# Binding a cyanobacterial SPOR domain-containing protein

The target was a SPOR domain-containing protein from unclassified Cyanobacteriota, possibly just one domain of it.

Target sequence: MVKLSLFLYRPKHYFFRLIMGLLWLGGIAPLTLGQSLPTCKPPGESEHVLIVITNTFNKQRQVRGVLPSSFNAMTCTQSKDIVTRIGGFPSLESARNWAKRINESVGLTAFIAPPSVPVRVKPLVSYTPKVLGEGFAVLVDFLNQLEVVRNVLQGVKTNVGVVAYQQRVYLLVAHTISPEKAATTLKDLSDRGFVVTLVNAADVVLLRSKITALSL

Starting minibinder: QQQEEEEEEEEDEEMEEMAERFLNNLERMLESDEEGGNNEELEELLQQFLSYFQRFFERRRRQ

Predicted structure:
Amino acid sequence: MVKLSLFLYRPKHYFFRLIMGLLWLGGIAPLTLGQSLPTCKPPGESEHVLIVITNTFNKQRQVRGVLPSSFNAMTCTQSKDIVTRIGGFPSLESARNWAKRINESVGLTAFIAPPSVPVRVKPLVSYTPKVLGEGFAVLVDFLNQLEVVRNVLQGVKTNVGVVAYQQRVYLLVAHTISPEKAATTLKDLSDRGFVVTLVNAADVVLLRSKITALSL
Amino acid sequence: QQQEEEEEEEEDEEMEEMAERFLNNLERMLESDEEGGNNEELEELLQQFLSYFQRFFERRRRQ
Repeated sequence: MVKLSLFLYRPKHYFFRLIMGLLWLGGIAPLTLGQSLPTCKPPGESEHVLIVITNTFNKQRQVRGVLPSSFNAMTCTQSKDIVTRIGGFPSLESARNWAKRINESVGLTAFIAPPSVPVRVKPLVSYTPKVLGEGFAVLVDFLNQLEVVRNVLQGVKTNVGVVAYQQRVYLLVAHTISPEKAATTLKDLSDRGFVVTLVNAADVVLLRSKITALSL
Repeated sequence: QQQEEEEEEEEDEEMEEMAERFLNNLERMLESDEEGGNNEELEELLQQFLSYFQRFFERRRRQ
């Protein structure tokens, strides 16, 4: 049984590699990276992919020897590693079964890369639009109705912003570190008949801090 | 490489441009005095923005 916890420890291995490199300042560490292979493609939307670190030709042959020739195996680079990417798994269970077989047959660990999923699964590392910040955000769902937007603009005394949260667009009516102020705002707007939610402001992407509409 | 850094910079500019277009159109629709507004146009505008927004984040996660 392969533990998924090994997959979760990959970022820690990056951290340890950096620290180990500092501790070995007096030695020459052989680098097996720098091949001119293509960069590994991410998984498709319904595709699970196995990633096996295969920094030598013998390891690449061993992995390919376990697999039927019909499997979509590719040698490519990821982060500085030479890997064998095996795509085309329609389910996590099928990927796990083959990861186990690779491990049992040739002693190599296969990491499972899941299908591309909505951005809510991981925060973006290389691009993060203006995150609102710490605290609580009170959001109004305007239900794809301009009249709701107008009613919020007329009924809220402060600036009303526009945000993205969990792949939807909302009106931002409050951002505060005070849970009591956030709850009061939530209750007031809910009592007026608005569809309101209270969320962690760190998960909110600010698109515009103030809607400028002249027909108040 | 440098090509990826240039693509990320261009994607950031594209995302800002798409968000600005969405927000300017939203404000235009709000400033119109037509009753109820055009909720079908709003829904299409939202879908266009959100499909780009999601694709942008997915591309960066895949890279």

The site combined nonpolar strand residues of the target (Val162, Val169, Leu207) with nearby Leu146, Arg150 and Arg208. The 63-residue binder laid two helices across it.

All structures and binding changes described here were computed, not measured. Each mutant was made from the running best and compared with it, and substitutions were carried forward only where stated.

## The flank of helix 2

The first mutant changed Glu41 to Leu and Phe56 to Tyr, neither previously in steady contact with the target. This variant was predicted to bind better and became the running best. The binder shifted, with Leu41 against target Leu92, Ile112 and Pro114, and Tyr56 against target Val205. Leucine probably suited that nonpolar patch better than a charged glutamate, although either substitution could have contributed.

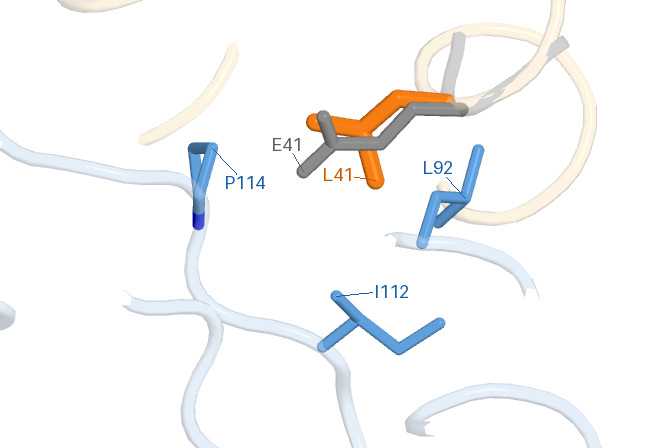
Glu41 to Leu, with the old side chain gray, the new one orange, and target Leu92, Ile112 and Pro114 blue. In every panel, a dashed line is a polar contact in that particular model; a bond that most other predictions lack is treated as absent in the text.

## Along helix 1 and into helix 2

Glu27 to Asp came with Glu40 to Gln. Glu27 had formed a salt bridge with target Arg208 and hydrogen bonds with target Thr212, while Glu40 grazed target Leu92 and Arg96. The binder ended up with about the same predicted affinity. The shorter Asp27 lost the threonine but kept the salt bridge and met target Ala213, which may have compensated.

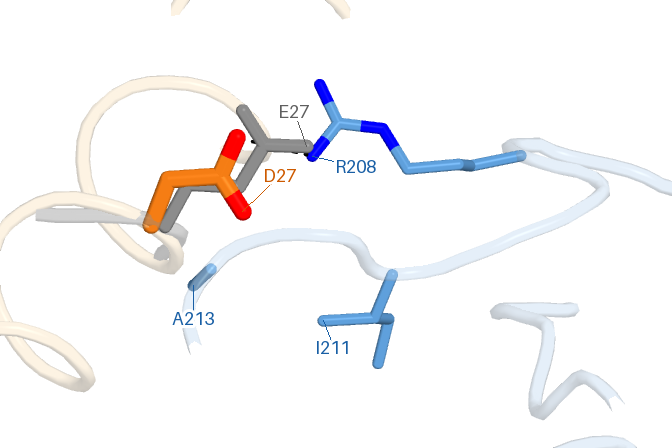
Glu27 to Asp beside target Arg208, Ile211 and Ala213.

Glu6 to Ser and Glu7 to Tyr altered the start of helix 1, where neither residue had a steady partner. The modelled consequence was preserved binding. Their replacements found no partners either, suggesting that both positions lay outside the interface.

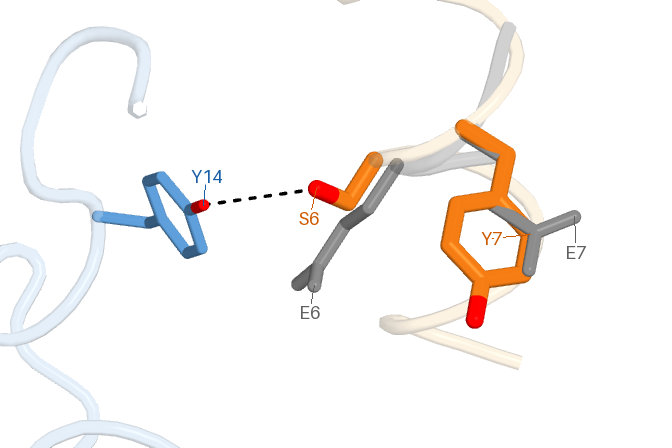
Glu6 to Ser and Glu7 to Tyr, with target Tyr14.

Leu30 to Met was paired with Glu43 to Asp. Leu30 had nestled among target Leu146, Val149, Leu153 and Ala213, and Glu43 had brushed target Asn144. This variant was predicted to bind worse. Of those nonpolar partners, Met30 kept only the valine, though Asp43 gained a hydrogen bond to the asparagine. Branched leucine probably filled the hollow better than flexible methionine.

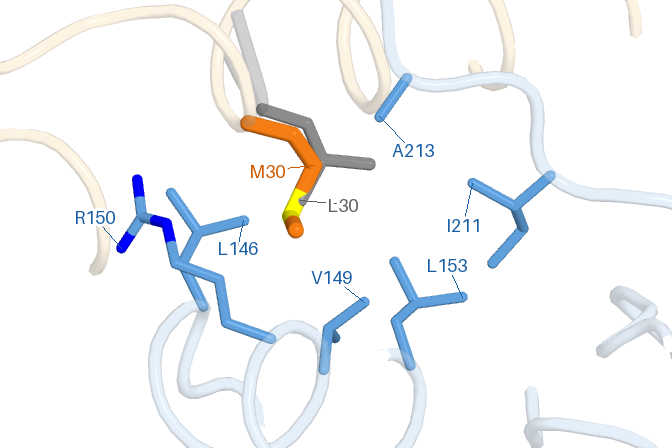
Leu30 to Met among target Leu146, Val149, Arg150 and Leu153.

Met15 to Gly and Leu41 to Trp replaced residues resting on target Pro129 and the target's Ile112 patch, respectively. The binder ended up binding worse in the prediction. Gly15 only skimmed target Tyr127, and Trp41 traded target Ile112 for Pro115. Either glycine's poor helix propensity or tryptophan's bulk could have been responsible.

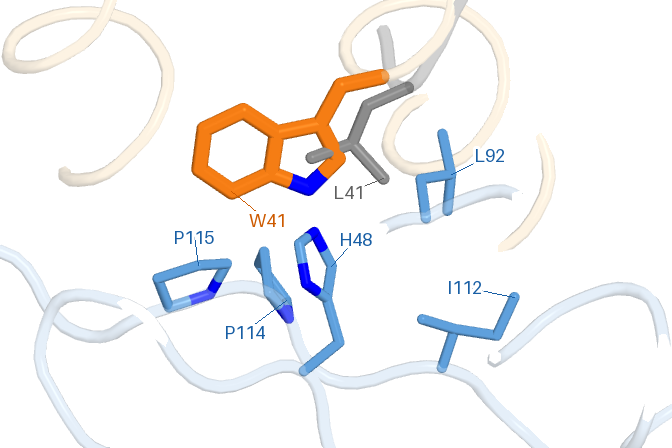
Leu41 to Trp near target Leu92, Ile112, Pro114 and Pro115.

Glu27 to Pro and Leu30 to Pro replaced the partners of target Arg208 and of the hollow around target Val149. The computed consequence was greatly weakened binding, and no reliable bound arrangement emerged. Proline lacks a backbone amide hydrogen, so the pair probably disrupted helix 1 as well as removing useful side chains.

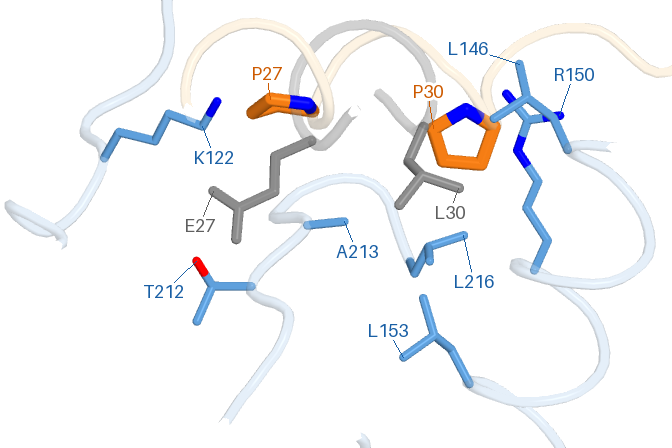
Glu27 to Pro and Leu30 to Pro, overlaid on the earlier pose near target Leu146, Arg150 and Thr212.

Glu10 to Met accompanied Asn39 to Ser. Glu10 had no steady contact, whereas Asn39, early in helix 2, had hydrogen-bonded to the backbone of target Leu146. The variant was predicted to bind worse. Met10 stayed unengaged, Ser39 merely grazed target Asn144, and the binder shifted. Serine was perhaps too short to keep the bond.

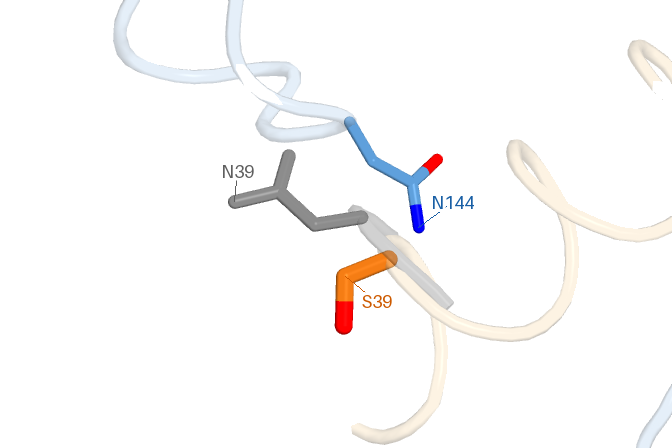
Asn39 to Ser beside target Asn144.

## The target's Tyr127 and Ala213 loops and nearby strands

Glu16 to Gln and Phe53 to Tyr changed one residue in each helix. Glu16 had lain against target Tyr127 and Pro129, and Phe53 against target Ala164 and Val205. In the model, the binder ended up binding about as well as before. Gln16 hydrogen-bonded to the backbone of target Tyr127, and Tyr53 met target Ala164 and Gln167. These conservative substitutions apparently exchanged contacts of similar worth.

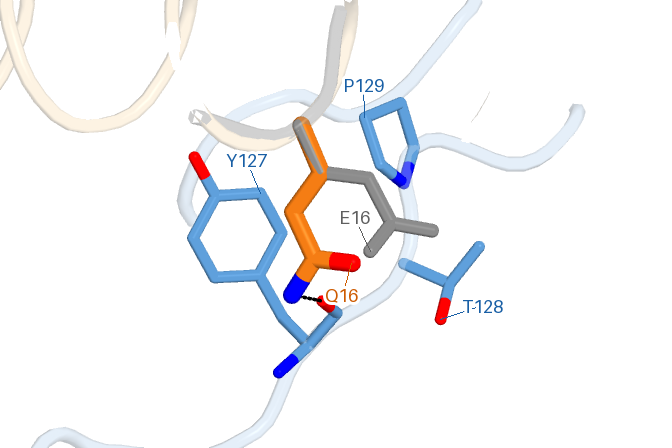
Glu16 to Gln beside target Tyr127, Thr128 and Pro129.

Glu31 to Arg came with Tyr52 to Lys. Glu31 had touched target Ala213 and hydrogen-bonded to the backbone of target Leu214, while Tyr52 leaned on target Phe111. The predicted consequence was weakened binding. Arg31 kept only the alanine contact, and Lys52 had no steady partner. Losing a hydrogen-bond acceptor, an aromatic ring or both could explain the result.

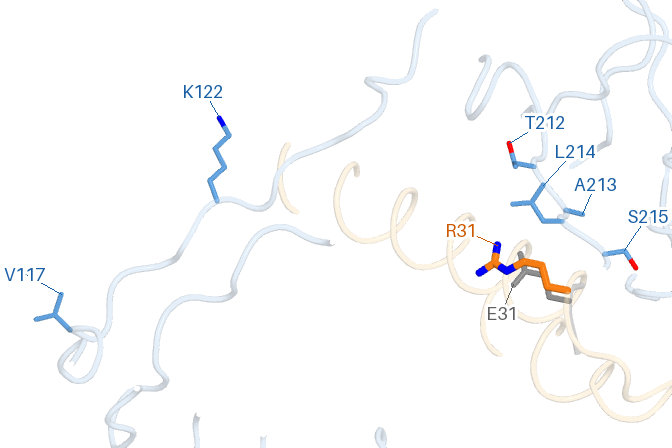
Glu31 to Arg near target Ala213, Leu214 and Ser215.

Glu13 to Arg and Ala19 to Lys both lay in helix 1, where Glu13 had been unengaged and Ala19 had touched target Tyr127. This variant was predicted to bind better and became the running best. Arg13 reached target Leu124, and Lys19 spanned target Tyr127 and Leu207. As the binder shifted, its Asp12 formed a backbone-to-backbone hydrogen bond with target Tyr127. Neither new residue formed a salt bridge with the target, so their long hydrocarbon stems may have mattered more than their charges.

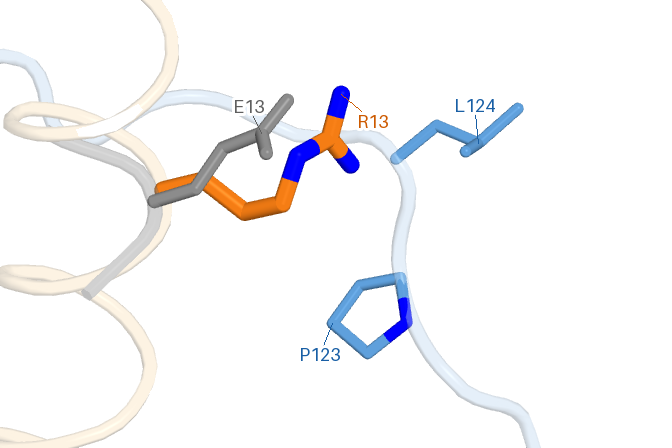
Glu13 to Arg beside target Pro123 and Leu124.

Glu10 to Gln and Phe53 to His replaced an unengaged residue and the ring lying on target Ala164 and Val205. Predicted binding ended up about the same. Gln10 only brushed target Thr39, and His53 kept just the alanine contact, suggesting that a smaller flat ring sufficed.

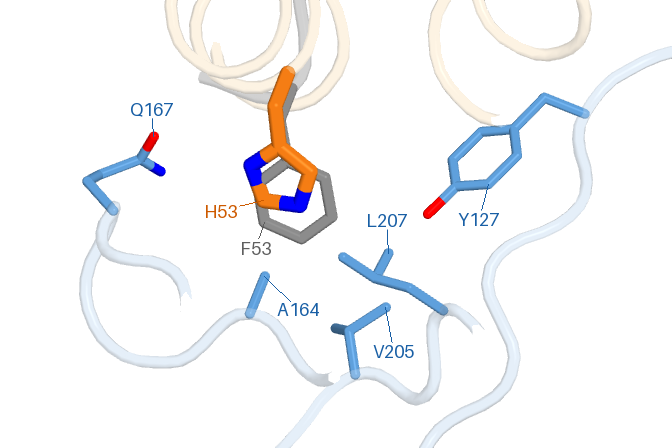
Phe53 to His near target Ala164, Gln167 and Val205.

Glu31 to Arg and Tyr52 to Lys were then repeated on the new running best, where Glu31 still held target Ala213 and Leu214 but Tyr52 rested on target Ser79. The computed consequence was again weakened binding. Arg31 reached target Leu216 but lost the backbone hydrogen bond, and Lys52 was disengaged. The added contact apparently could not offset those losses.

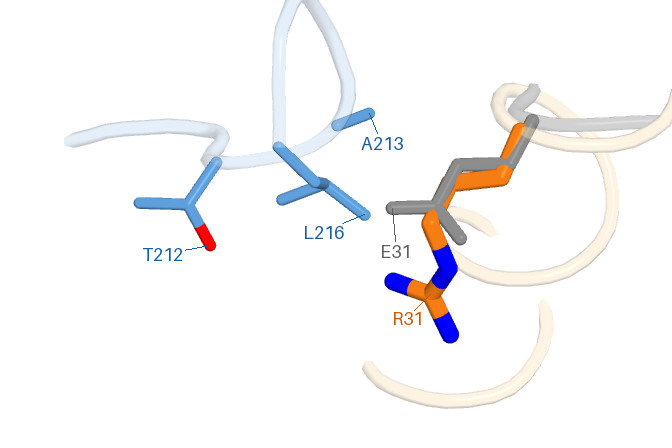
Glu31 to Arg near target Thr212, Ala213 and Leu216.

Glu27 to Leu and Glu31 to Tyr replaced the carboxylates that engaged target Arg208, Thr212 and Leu214. The variant was predicted to bind far worse and could not be placed with confidence. Neither replacement could form a salt bridge, and the polar network holding this end of helix 1 was probably lost.

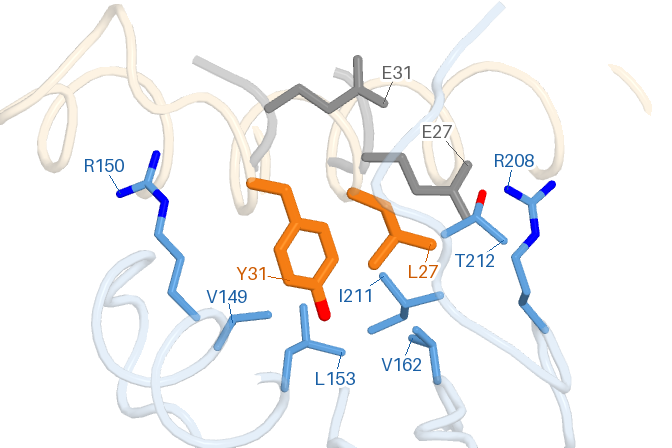
Glu27 to Leu and Glu31 to Tyr, overlaid on the earlier pose near target Arg150, Arg208 and Thr212.

## The central face and its edges

Glu40 to Asp and Phe53 to Ile both altered helix 2. Glu40 had no steady partner, while Phe53 covered target Ala164 and Val205. The binder ended up with far weaker predicted binding. Asp40 stayed free, Ile53 touched only target Gln167, and binder Asp12 lost its backbone bond as the pose moved. Since tyrosine and histidine had been tolerated, position 53 probably needed a flat ring, although a cost from Asp40 was not excluded.

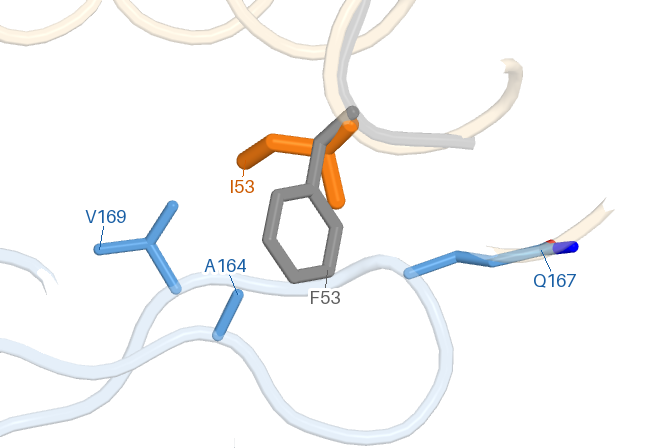
Phe53 to Ile near target Ala164, Gln167 and Val169.

Leu26 to Ala was paired with Glu44 to Ile. Leu26 had lightly touched target Leu146 and Val162, and Glu44 had rested on target Phe111. The modelled consequence was greatly weakened binding, with no dependable pose. Those modest contacts did not explain so large a loss, though Leu26 may have supported the binder's own fold.

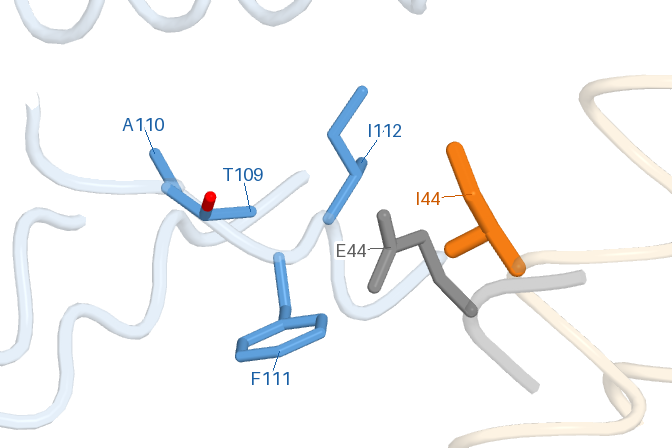
Glu44 to Ile, overlaid on the earlier pose near target Phe111 and Ile112.

Arg13 to Asn and Glu31 to Leu replaced the partners of target Leu124 and of the target's Leu214 backbone. This variant was predicted to bind worse. Asn13 only grazed target Lys122 and Val125, while Leu31 touched target Ala213 and Leu214 without a hydrogen bond. Shorter reach at one position and lost polarity at the other were both plausible causes.

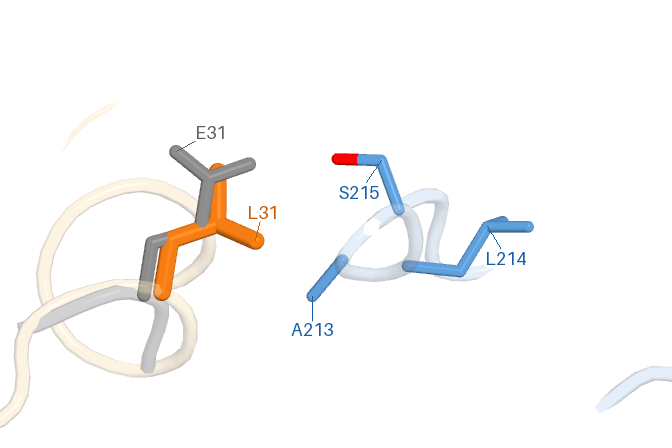
Glu31 to Leu beside target Ala213, Leu214 and Ser215.

## The whole interface

The best design overall carried Glu13 to Arg, Ala19 to Lys, Glu41 to Leu and Phe56 to Tyr. It was predicted to bind far better than the start, with a confidently modelled interface.

Final sequence: QQQEEEEEEEEDREMEEMKERFLNNLERMLESDEEGGNNELLEELLQQFLSYFQRYFERRRRQ

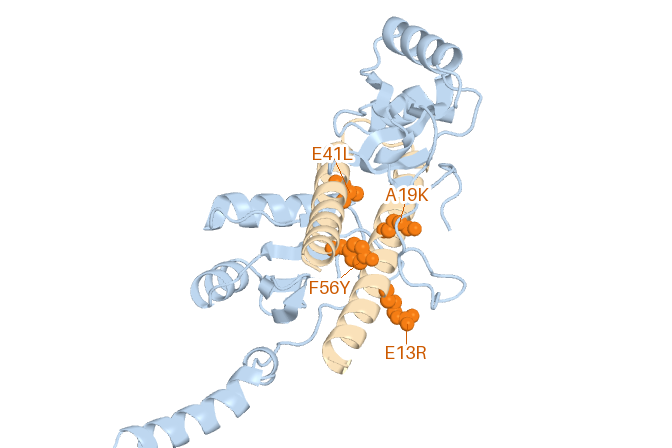
The final complex, with the target pale blue, the binder pale orange and the substituted side chains as orange spheres.

The predictions favored a nonpolar binder face, with Phe22, Leu23, Leu46, Phe49 and Leu50 over the target's strands, and Leu30 and Leu42 around target Leu146. Polar anchors bordered it: an acid at binder position 27 for target Arg208, and binder Glu31 and Asn39 for the target's backbone. At the binder's edges, they favored leucine at 41 together with tyrosine at 56, long side chains at 13 and 19, and an aromatic ring at 53.

The predictions disfavored proline or glycine within the contacting stretch of helix 1, loss of the carboxylates at 27 and 31, and mutants carrying Ala26, Met30, Ser39, Trp41, Ile44, Lys52 or Ile53. Because substitutions came in pairs, each preference for a single position remained an inference.